Designing a minibinder against gp28

The target is protein gp28 [Bacteriophage A118], from Leuconostoc.

Target sequence: MKLDEYLKLNNTTRYEVAKISGIPETSFKSIRNRDVNNLSGRFYRAIGLVLGKTGGQIYDEITADENTVFNFLGKHHVHDKERVTELLDYMLYFKKHDIDVTNVSFNRFENEIENGNISGDEDDVLKVIDNLIENFKNMKENVESGNLPTLEKID

Starting binder: SLLEKALEVLEKVKAAFEKQGNEIFAFLVQRAIDKVEEAIEKGEVDIDELETLLNYMEIVKELVENFASEEDRAELMEEVKELIKEIKAEIRQ

Here is the predicted structure of the unmutated complex.
Amino acid sequence: MKLDEYLKLNNTTRYEVAKISGIPETSFKSIRNRDVNNLSGRFYRAIGLVLGKTGGQIYDEITADENTVFNFLGKHHVHDKERVTELLDYMLYFKKHDIDVTNVSFNRFENEIENGNISGDEDDVLKVIDNLIENFKNMKENVESGNLPTLEKID
Amino acid sequence: SLLEKALEVLEKVKAAFEKQGNEIFAFLVQRAIDKVEEAIEKGEVDIDELETLLNYMEIVKELVENFASEEDRAELMEEVKELIKEIKAEIRQ
């Protein structure tokens, strides 16, 4: 969910948050993009002051309908239809069984690119996707055997 | 019908992602379209199929909310949310 949409749903504005928190309104103008993960914790705490919530609660509400797997696919321009189909089938299976897989972490992979350790080309991205598919396969097997599913970071 | 409305909404979403050049999200929406078309051809929809359609529509909602262009997002979100509400109401019958 975009920041302005979240604020509108909660009957407030960037101006009101800036006024109450002391953060300059101009600091909010540069965060119009979709990447809420680049916002510092002080913005979330500022919104929390207005809404009577913690910064963590604000972050969780803004990202509640966000899917990190789809964000990863879009960010890296994935076009491998066979792999994406398999991911979709697993995600639908987990939705049917009330297992939330929307918070899969790609932080290790993204850090490797940022540090220059890997290029992040198609082969690097597809390897991460194959590891995710293997993890989803193992989770499905655990669900079907009656074991509790285990969510681990994909990095 | 609900299925024909679902197809109409999903085709609009697919077209929007195609206009943006986002082939993979258009492909994901096509997977939902295929399921609706299968249900239309079958002629009847049970509760399990409605729940499957609901799950597909929730994924489509995530795609529109996060990746649709600013020009298209508001209209598509309204149509997708209304369709989800109608599917949920049908399941409760």
């Amino acid at each position: 969910m975009k920041l302005d949409e979240y604020l509108k749903l909660n009957n407030t504005t960037r101006y009101e948050v800036a006024k109450i928190s002391g953060i300059p309104e101009t600091s909010f103008k540069s965060i119009r993009n979709r990447d809420v993960n680049n916002l510092s914790g002080r913005f979330y705490r500022a919104i929390g002051l207005v809404l009577g919530k913690t910064g963590g609660q604000i972050y969780d509400e803004i990202t509640a309908d966000e899917n990190t797997v789809f964000n990863f696919l879009g960010k890296h321009h994935v076009h491998d239809k066979e792999r994406v189909t398999e991911l979709l089938d697993y995600m639908l299976y987990f939705k049917k069984h009330d297992i939330d897989v929307t918070n899969v972490s790609f932080n290790r992979f993204e850090n490797e690119i940022e540090n220059g350790n890997i290029s992040g080309d198609e082969d690097d991205v597809l390897k991460v996707i194959d590891n995710l598919i293997e993890n989803f396969k193992n989770m499905k097997e655990n669900v079907e055997s009656g074991n509790l599913p285990t969510l681990e970071k994909i990095d | 019908s609900l299925l024909e409305k679902a197809l109409e909404v999903l085709e609009k979403v697919k077209a929007a992602f195609e206009k943006q050049g986002n082939e993979i999200f258009a492909f994901l929406v096509q997977r939902a379209i295929d399921k609706v078309e299968e249900a239309i051809e079958k002629g009847e929809v049970d509760i399990d199929e409605l729940e499957t359609l609901l799950n597909y529509m929730e994924i489509v909602k995530e795609l529109v909310e996060n990746f649709a262009s600013e020009e298209d997002r508001a209209e598509l979100m309204e149509e997708v949310k209304e369709l989800i509400k109608e599917i949920k109401a049908e399941i409760r019958q």

Every structure here is a computer model, and every binding outcome is a prediction rather than a measurement.

1. What do F27V and F67K do to the starting binder, our first reference? Result: predicted affinity falls sharply, and the model cannot place the binder reliably. Binder Phe27 had rested against target Lys81, and Phe67 against target Phe70 and Asn71. Valine has less reach, and lysine puts a charge beside an aromatic ring, so either could be responsible.

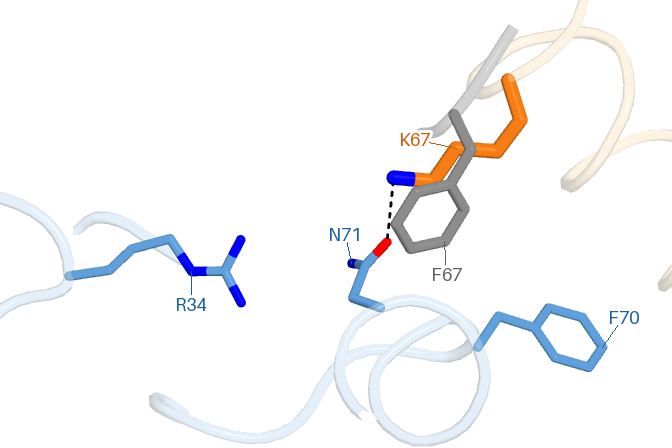
F67K near target Arg34, Phe70 and Asn71, with the old side chain gray, the new one orange and target residues blue. In every panel, a dashed line is a polar contact in that particular model; the text goes by what most predictions agree on, which may be fewer bonds.

2. How does the binder fare with E23Y and F25N? Result: the pair is expected to hurt badly, leaving no dependable binding arrangement. Binder Glu23 had no lasting contact, while Phe25 covered target Gly74. Glycine leaves room for a ring to lie against its helix, a space that asparagine may fill poorly.

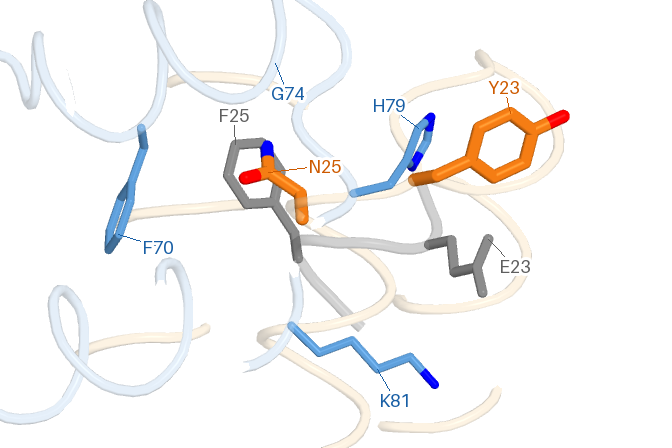
F25N and E23Y near target Phe70, Gly74, His79 and Lys81.

3. What about F25L, L28Q, R31K and K61M? Result: they are predicted to impair binding severely, and the binder's position becomes uncertain. Its Leu28 had nestled among target Phe70, Val84 and Leu88, greasy neighbors for a polar glutamine. Binder Arg31 had hydrogen-bonded to target Thr85 and paired with Asp89. The substitutions' separate costs are unknown.

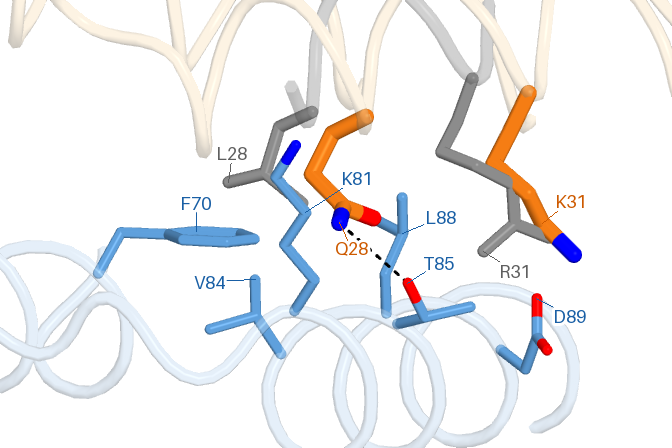
L28Q and R31K near target Phe70, Val84, Thr85, Leu88 and Asp89.

4. Do E23M and F27Y change the picture? Result: this is a much poorer predicted binder, with no clear placement. Tyrosine only adds a hydroxyl to the ring beside target Lys81, and binder Glu23 had no steady partner. The contacts do not explain so large a drop.

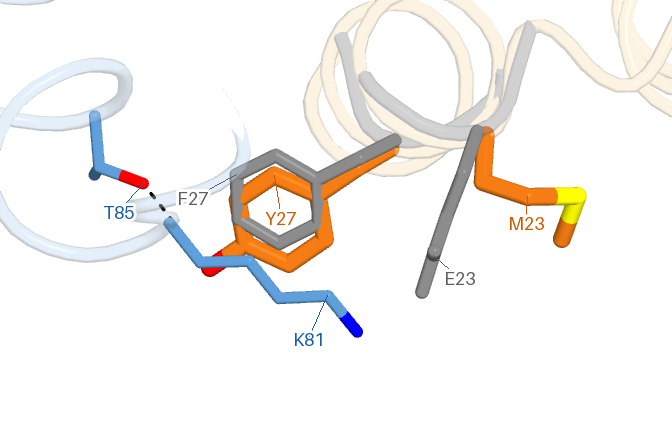
F27Y and E23M near target Lys81 and Thr85.

5. What follows from E23S, F25T, L28E and N66I? Result: they are predicted to destabilize the complex greatly, and no trustworthy arrangement emerges. Glutamate at binder position 28 would bring a charge to the target's hydrophobic patch, a plausible penalty. Threonine also removes the ring over target Gly74.

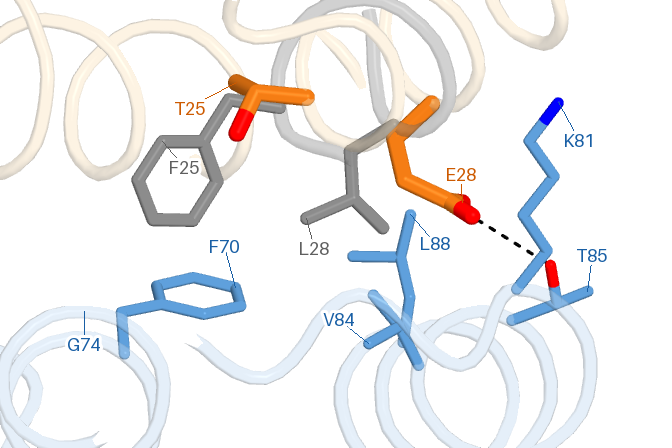
L28E and F25T near target Phe70, Gly74, Val84 and Leu88.

6. How do I24V, F27G, F67S and S69G compare with the reference? Result: predicted affinity falls. Binder Val24 keeps target His79 and Val84 but loses Lys81, Gly27 holds nothing, and Ser67 only grazes target Phe70 and Gly74. Binder Leu28 also loses target Phe70. The thinner packing seems to outweigh gains elsewhere, including a salt bridge from binder Glu62 to target Lys95.

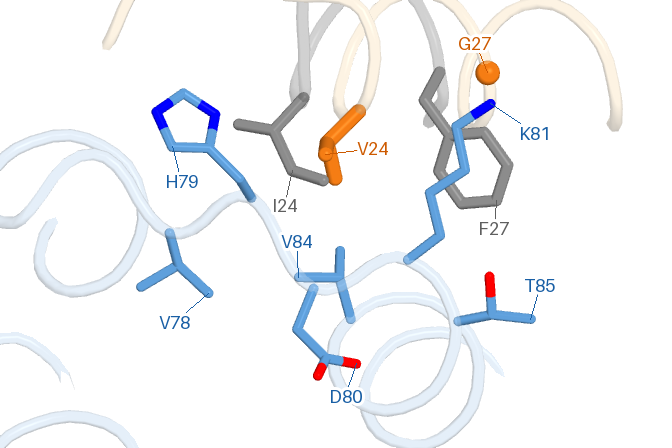
I24V and F27G near target His79, Lys81 and Val84.

7. What happens with I24A, L28D and R73Y? Result: the set is expected to hurt a great deal, and the model settles on no convincing complex. Binder Ile24 and Leu28 had both leaned on target Val84. Alanine offers less surface and aspartate is costly to bury, making them likelier causes than the loss of binder Arg73, which had no regular contact.

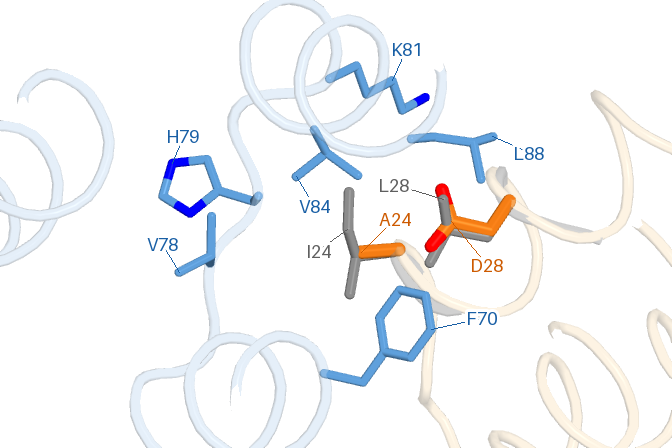
I24A and L28D near target Phe70, His79, Val84 and Leu88.

8. What comes of Y56H and F67Y? Result: the pair is predicted to improve binding and becomes the reference. Binder His56 keeps the contact with target Leu92. Tyr67 stays on target Phe70, reaches Asp35 and Glu66, and hydrogen-bonds to Asn71, while binder Phe27 gains target Val84. The broader contact may help, though neither substitution is tested alone.

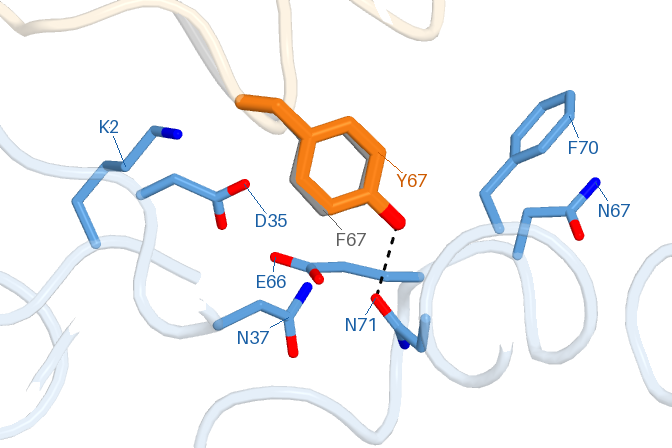
F67Y near target Asp35, Glu66, Phe70 and Asn71.

9. Where do N55H, E62K, L63V and R73Q take this reference? Result: predicted affinity drops steeply, with the binder's placement unresolved. Its Glu62 and Leu63 had both touched target Phe70, and Asn55 had met target Lys95. Reversing a charge and shortening the leucine could each disturb the fit around that ring.

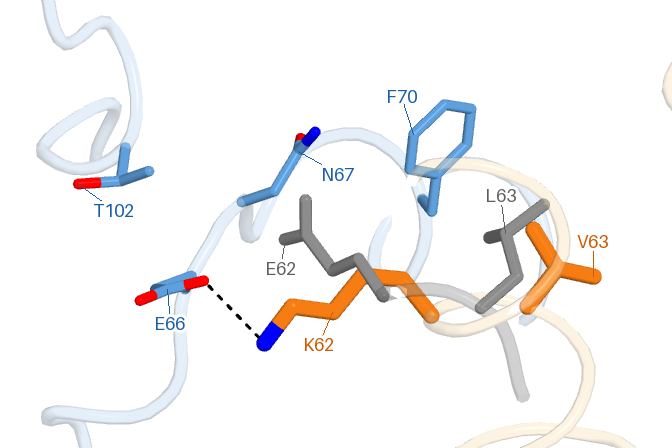
E62K and L63V near target Glu66, Asn67 and Phe70.

10. And N55Q, L63Y and N66D? Result: the variant is a far poorer predicted binder and lacks a reliable orientation. Tyrosine may crowd the space binder Leu63 filled beside target Phe70. Binder Asn66 had touched target Glu66, which an aspartate could repel.

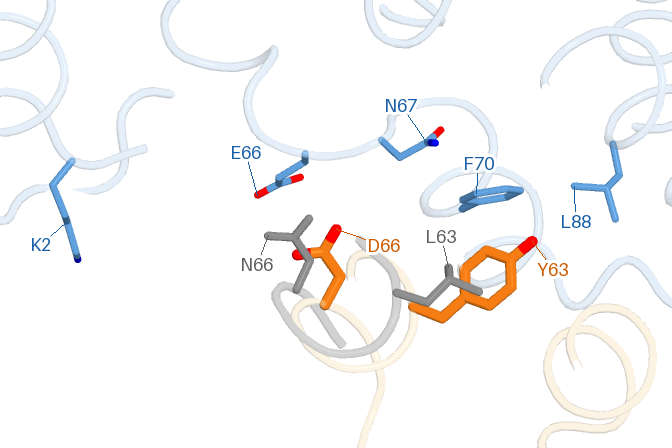
N66D and L63Y near target Glu66, Asn67, Phe70 and Leu88.

11. What is the effect of N55Q, E58W, I59L and L63W? Result: they are predicted to impair binding heavily. Binder Gln55 adds target Lys96, Trp58 stays on Lys95, and Trp63 reaches Leu88, which Leu59 gives up. Binder Glu62 and Tyr67 both lose target Phe70, suggesting that the added bulk displaces useful packing.

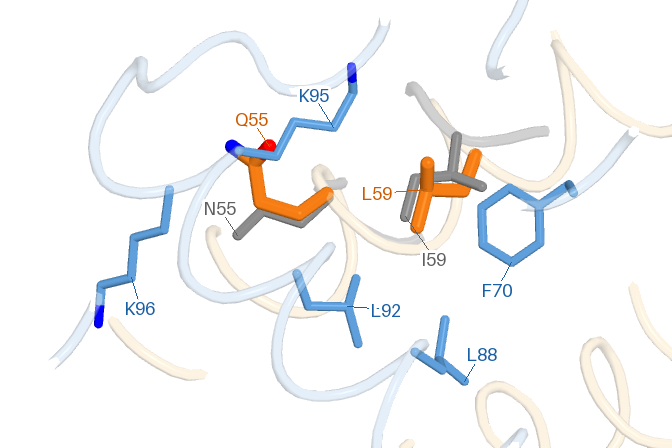
I59L and N55Q near target Phe70, Leu88, Leu92, Lys95 and Lys96.

12. How does the complex respond to F27I, E62K and L63E? Result: strong destabilization is predicted, with no credible arrangement left. Binder Phe27 had spanned target Lys81 and Val84, and isoleucine lacks its flat face. Replacing binder Leu63 with glutamate puts a charge by target Phe70, probably a poor match.

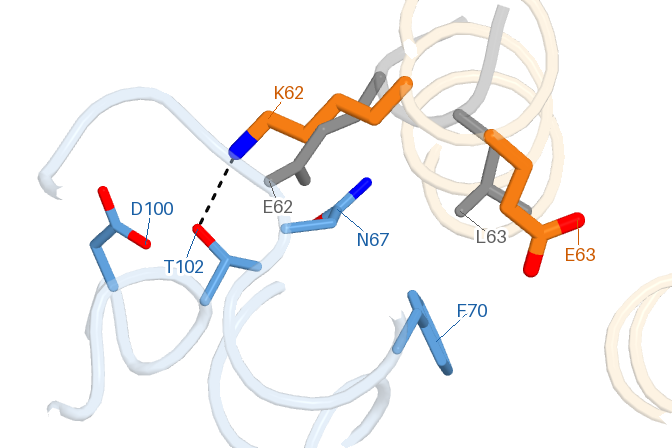
E62K and L63E near target Asn67, Phe70 and Thr102.

13. What do F25Y, R31K and Y67F bring? Result: predicted affinity rises, making this the reference, with His56 retained. Binder Tyr25 packs against target Phe70 and Gly74 and hydrogen-bonds to the Phe70 backbone, a plausible source of the gain. Lys31 keeps target Leu88. The restored Phe67 touches target Phe70 and Asn71 without tyrosine's hydrogen bond, so that bond appears dispensable.

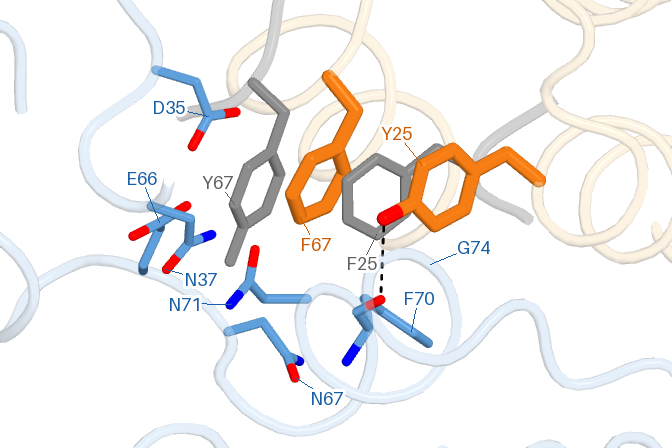
Y67F and F25Y near target Glu66, Phe70, Asn71 and Gly74.

14. How about V13T, N55A, E58D and E62I? Result: together they are expected to help, and all enter the reference. Where binder Glu62 had only brushed the target, hydrophobic Ile62 packs against its Glu66, Asn67 and Phe70. Asp58 settles against target Lys95, Ala55 recedes, and Thr13 makes no steady contact. Target Lys96 gains a salt bridge from binder Asp48 and a hydrogen bond from Thr52. Either region could account for the improvement.

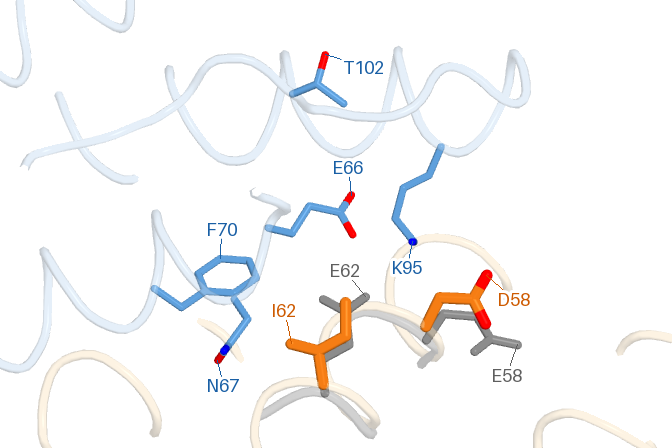
E62I and E58D near target Glu66, Asn67, Phe70 and Lys95.

15. What results from D48W, E51A, I62V and F67Y? Result: predicted affinity plunges, and the binding arrangement becomes unclear. Tryptophan cannot replace binder Asp48's salt bridge to target Lys96, and valine offers target Phe70 less surface than Ile62. Binder Tyr67 was accommodated in step 8, so it seems a less likely cause.

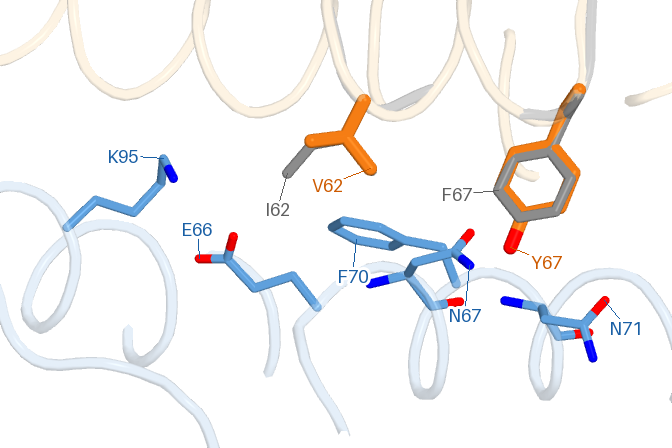
F67Y and I62V near target Glu66, Asn67, Phe70 and Asn71.

The best design comes from step 14. It carries V13T, F25Y, R31K, N55A, Y56H, E58D and E62I, and is a far better predicted binder than the start, with a confidently modeled interface.

Final binder: SLLEKALEVLEKTKAAFEKQGNEIYAFLVQKAIDKVEEAIEKGEVDIDELETLLAHMDIVKILVENFASEEDRAELMEEVKELIKEIKAEIRQ

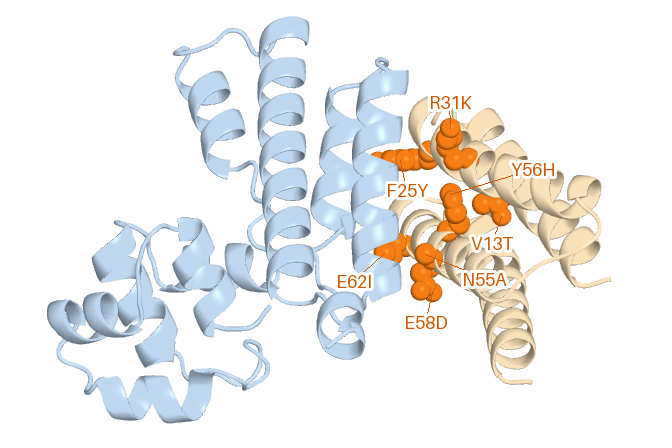
The final complex, with the target pale blue, the binder pale orange and side chains that differ from the start as orange spheres.

The predictions favor mostly hydrophobic cover for target Phe70, supplied by binder Tyr25, Leu28, Ile59, Ile62, Leu63 and Phe67. Position 25 seems to suit a ring, with tyrosine adding a backbone hydrogen bond, while 67 accepts phenylalanine or tyrosine. Binder Ile24, Phe27 and Leu28 cover target Val84, Lys31 meets Leu88, and His56 meets Leu92. Acidic and polar groups suit the target's lysines: binder Asp58 at Lys95, and Asp48 and Thr52 at Lys96.

Because substitutions came in groups, individual preferences remain inferences. The models argue against polar or charged residues at binder position 28, shrinking 24, removing the rings at 25, 27 or 67, and trading Leu63 for something smaller, bulkier or charged.